# Side-chain changes in a minibinder against a fungal glutathione transferase

Target, a glutathione transferase from Basidiomycota: MSHGKQITLYTHVGGPNGWKVAFVLEELGLTYESIYLDFAKGEHKAPEYTKYNPNGRIPTIIDHQNNDFVIWESNAILLYLIEKYDKDNKLGVSGDDKYKLLQWLFFQASGQGPYFGQAFWFKNLHAEKLPSAIERYEKETQRVFSVLESVLSKQEWLVGNKPTIADISFITWNRSAFNGILKGLPGVDVEKDYPSVYKWHKKLEERPAVQKVLAEQAKLLNKH

Starting binder, 63 residues: NKDAANFLLTLYDNVDEFLEDDEDSADRKRLKRIGDAIRRLLHRYFVEGDEDLEVDKEELLSL

Binder helix 1 formed most of the interface, running past the target's H12–G14 loop, a polar patch around H44 and R57, and a hydrophobic surface made by F120, W121 and L125. Helix 2 reached target A40 and L221, while helix 3 met target N124 and L125. Nothing was assayed; all structures and effects on binding were predicted by a model.

## E20T and R39V

The first candidate changed two binder residues. E20 in helix 1 lay against target F39, H44 and R57 and hydrogen-bonded to the I58 backbone, while R39 in helix 2 touched target L221 and H224.

The variant's predicted engagement with the target faded sharply. No reliable pose emerged, so neither change could be singled out, though threonine may have been too short to replace E20.

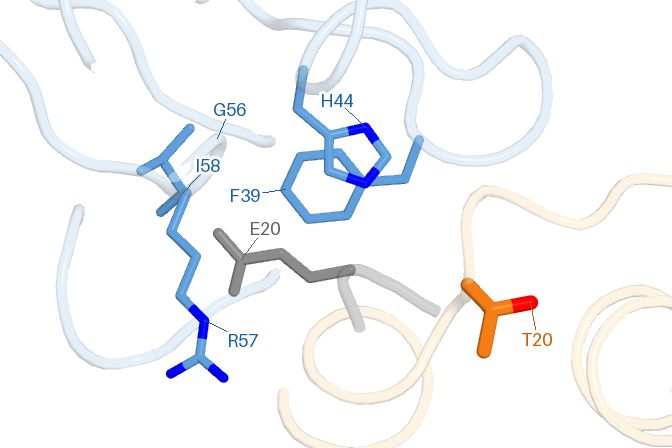
E20T laid onto the earlier pose, with the old side chain gray, the new one orange, and target F39, H44, R57 and I58 blue. Dashes in these pictures mark polar contacts in a single prediction; the text follows the consensus of the predictions, so the two can differ.

## T10N and D16T

In helix 1, T10 touched target F120 and S176 and hydrogen-bonded to N179. Binder D16 hydrogen-bonded to target H12 and the G14 backbone.

The pair likely left complex formation unaffected. N10 bonded to target S176 and T16 to the target G15 backbone, suggesting an even trade of polar contacts.

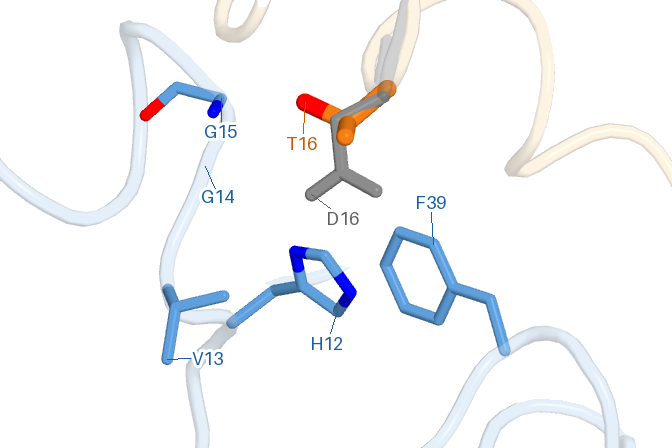
D16T beside target H12, G14, G15 and F39.

## T10F and E20Q

This candidate put a ring at T10, near target S176 and N179, and removed the charge of E20, near target R57.

Engineered into the starting design, the changes were predicted to loosen binding. The complex could not be placed reliably, leaving both crowding and charge loss as possible causes.

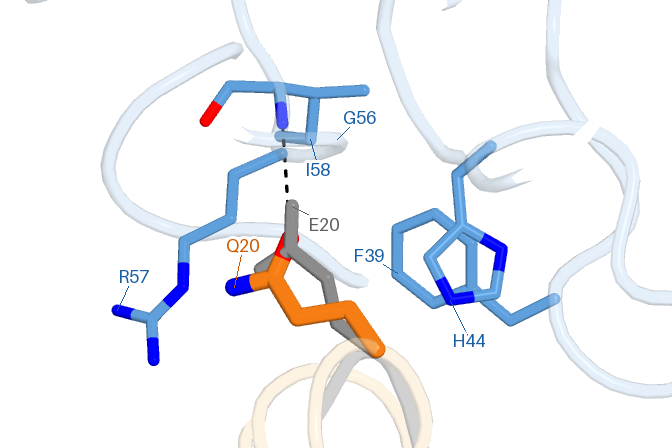
E20Q with target F39, H44, R57 and I58.

## N14M

N14, midway along helix 1, rested on target F120 and hydrogen-bonded to S176.

Once N14M was in the sequence, predicted affinity was about unchanged. Methionine touched target F120, W173 and S176, so added packing may have offset the lost hydrogen bond.

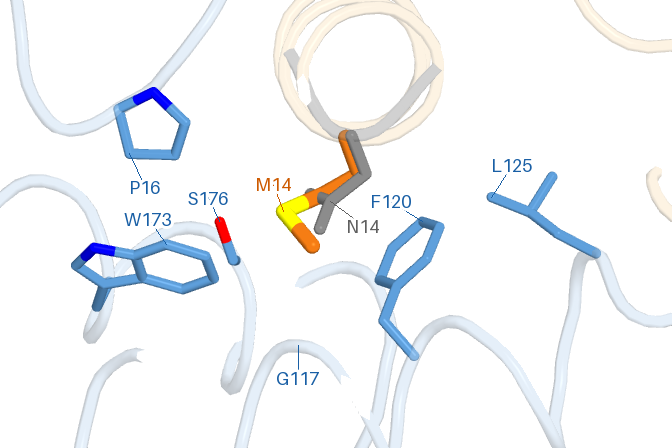
N14M among target F120, W173 and S176.

## D13R and N14K

Both changes put positive charge on helix 1. D13 had touched target P16 and hydrogen-bonded to Q217, and N14 had bonded to target S176.

Due to this pair, the modelled interaction was severely undermined. There was no dependable pose, but long cations plausibly fitted poorly where short polar groups had sat.

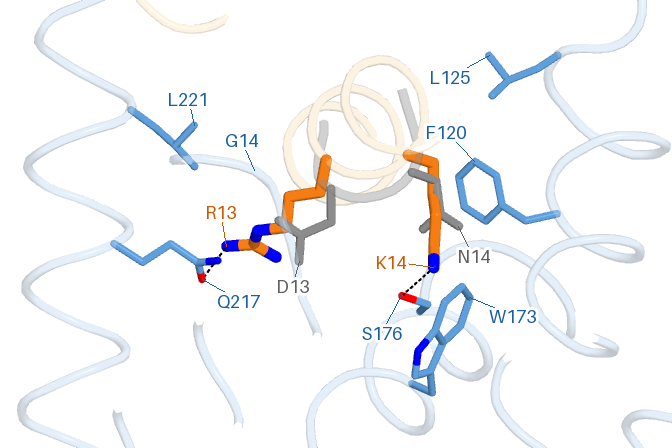
D13R and N14K with target G14, F120, S176 and Q217.

## D27Y

Binder D27, early in helix 2, only grazed target W121.

With D27Y, the binder was expected to bind less strongly. No trustworthy pose was available, and the faint original contact did not explain the loss. The starting design remained the best so far.

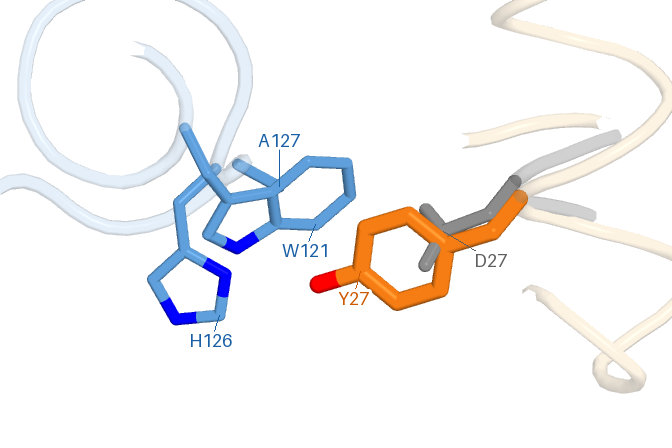
D27Y near target W121, H126 and A127.

## D16A

Here binder D16 lost the carboxylate that had sat against target H12, G14 and F39, hydrogen-bonding to the loop.

The variant's predicted engagement intensified greatly, and D16A was carried forward. A16 rested on target G14, binder D13 gained a hydrogen bond to the target G15 backbone, and binder L9 reached target Q217. Burying aspartate may have cost more in lost hydration than its bonds repaid. Threonine had also removed the charge, without benefit alongside T10N, so being small and nonpolar probably mattered too.

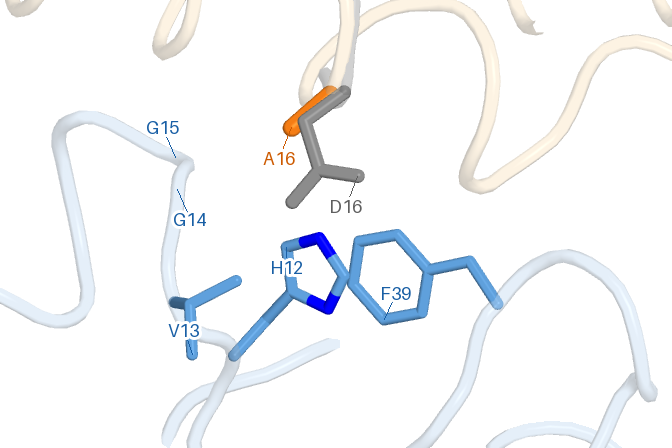
D16A against target H12, G14, G15 and F39.

## T10V

In the best design so far, T10 touched target S176 and hydrogen-bonded to N179.

T10V likely made little difference to complex formation and was not kept. Valine contacted target F120, R175, S176 and N179, its similar shape apparently compensating for the missing hydroxyl.

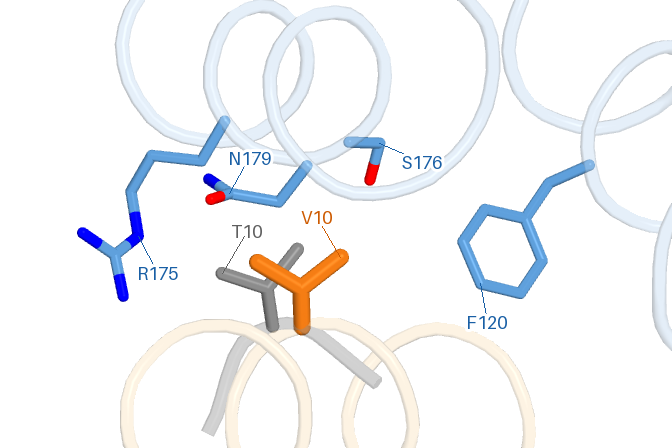
T10V with target F120, R175, S176 and N179.

## R39Q

Binder R39 now hydrogen-bonded to the backbones of target L220 and L221 and lay against H224.

Built into the best design so far, R39Q preserved predicted binding but was not adopted. Glutamine stayed against target L221 and hydrogen-bonded to H224, suggesting that the positive charge was dispensable.

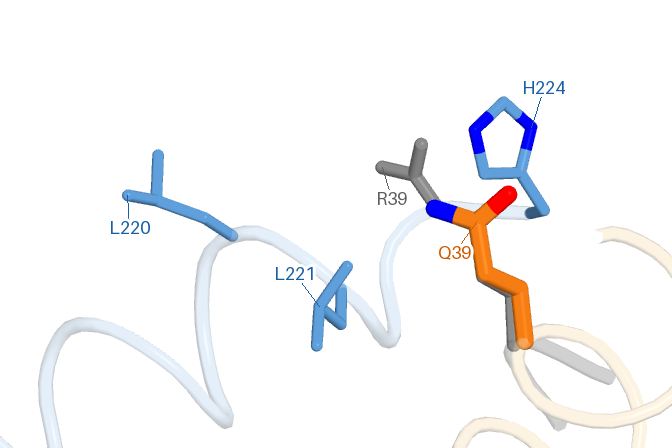
R39Q beside target L220, L221 and H224.

## D22A and L61F

D22, in a binder loop, brushed target W121, and L61 in helix 3 touched target N124.

With both changes in the sequence, computed affinity was higher, and both were kept. F61 spread across target F120, N124 and L125, while A22 made no lasting contact. Better coverage of the hydrophobic patch was a plausible cause, although neither change was tried alone.

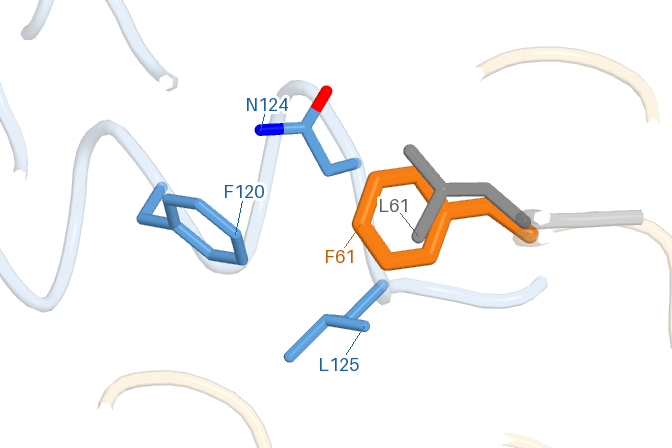
L61F with target F120, N124 and L125.

## F46Y

F46, late in helix 2, leaned on target A218 and N222.

The modelled interaction was undisturbed by F46Y, and phenylalanine stayed. Tyrosine had the same partners, its hydroxyl apparently adding nothing.

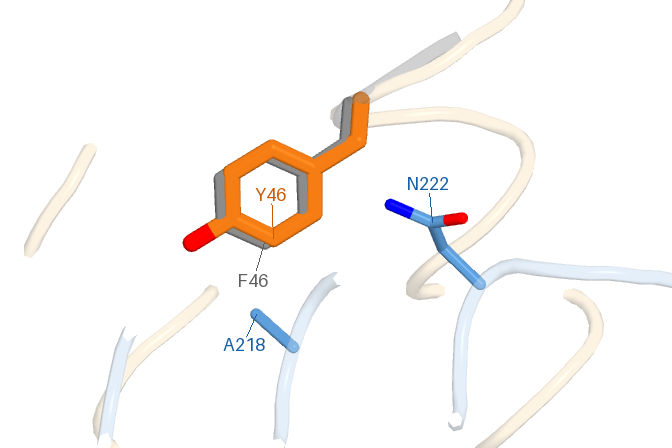
F46Y next to target A218 and N222.

## L11A

L11 in helix 1 sat against target F120.

Edited by L11A, the binder was predicted to bind more strongly, and the change was retained. A11 hardly reached F120, but binder V15 gained contact with target L125, and binder D3 regained a salt bridge to target K183. Removing bulk may have let the helix settle better.

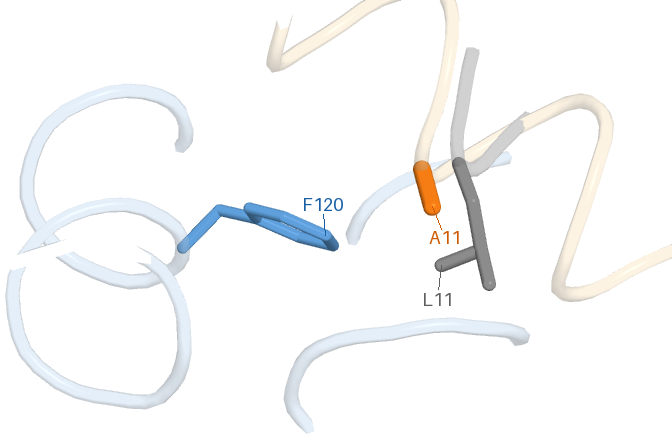
L11A beside target F120.

## E20N and D21S

At the end of helix 1, E20 hydrogen-bonded to the target I58 backbone, and D21 formed salt bridges with target K45 and R57.

This variant's engagement likely weakened. N20 still touched target F39 and R57 but lost the I58 bond, and S21 made no salt bridge. The basic patch probably preferred acids with enough reach, though the two effects could not be separated.

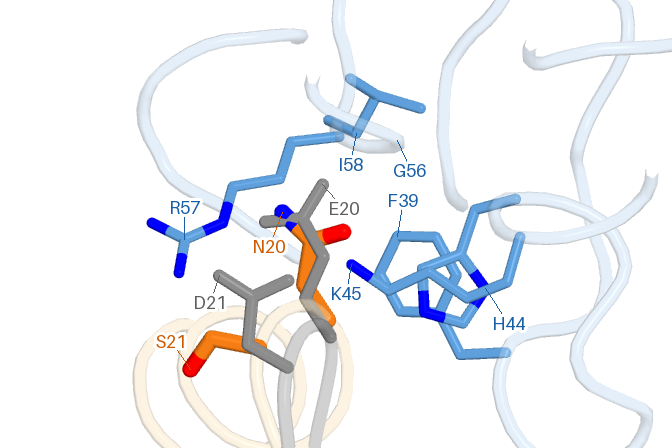
E20N and D21S with target F39, H44, K45, R57 and I58.

## K32I

K32 in helix 2 touched target A40.

K32I likely left complex formation as it was, so lysine stayed. Isoleucine met the same alanine, which suggested that either hydrocarbon surface would do.

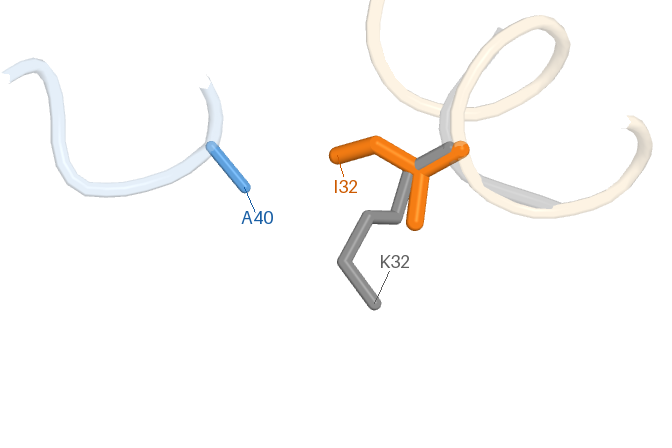
K32I beside target A40.

## T10V and D27E

Binder T10 still hydrogen-bonded to target N179, while binder D27 had no stable partner on the target.

Introduced together, the changes tightened predicted binding and were carried forward. V10 lay against target R175, S176 and N179, and E27 reached target W121. T10V had been neutral alone, which hinted at a role for glutamate, but that comparison used an earlier background. A flexible, longer acid may have fitted where tyrosine had not.

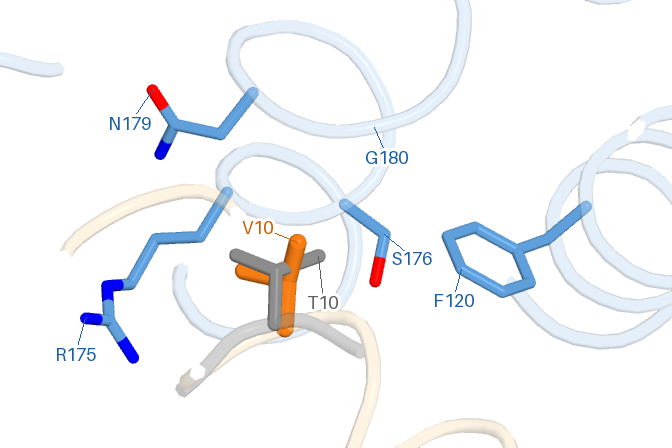
T10V among target R175, S176, N179 and G180.

## L42H and V47A

In helix 2, L42 rested on target L221 and V47 on target N222.

These changes undermined the computed interaction and were dropped. H42 touched target A218 and L221, while A47 lost steady contact. A more polar group against leucine, the missing valine contact, or both could have been responsible.

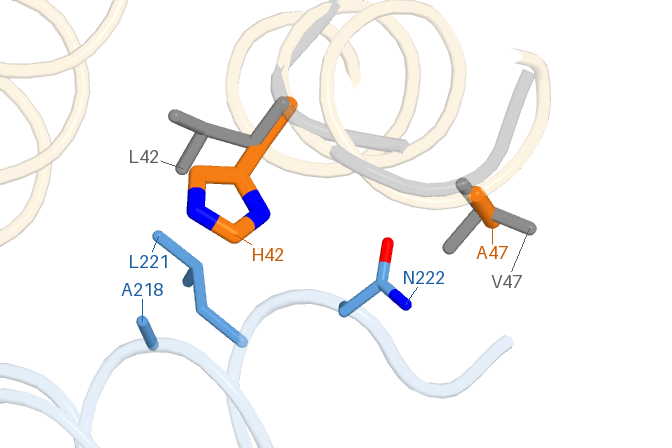
L42H and V47A with target A218, L221 and N222.

## The resulting design and what the target wants

The best design overall combined T10V, L11A, D16A, D22A, D27E and L61F, and was predicted to bind far better than the start.

Final sequence: NKDAANFLLVAYDNVAEFLEDAEDSAERKRLKRIGDAIRRLLHRYFVEGDEDLEVDKEELFSL

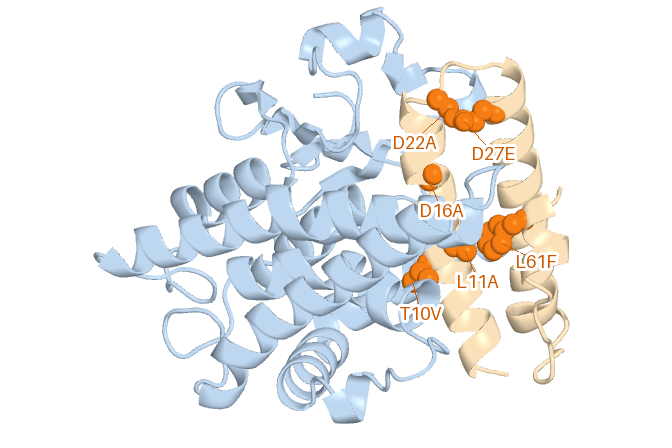
The final complex, with the target pale blue, the binder pale orange and the side chains that differ from the start as orange spheres.

The predictions favored an interface carried by helix 1, with alanine at binder position 16 against the target's G14 loop and at 11 facing target F120. Those were the only gains traced to single changes. They also favored keeping E20 and D21 beside target K45 and R57, and D13 as a hydrogen-bond partner for target G15 and Q217, although that evidence came from paired changes.

Around this core, the preferred design placed binder F18, E27 and F61 along the target's W121–L125 surface, and hydrophobic L42 and V47 against target L221 and N222. Binder position 10 accepted threonine or valine, and 14, 32, 39 and 46 each tolerated a substitute. The predictions argued against tyrosine at 27, positive charges at 13 and 14 together, the L42H and V47A pair, and every combination that replaced E20.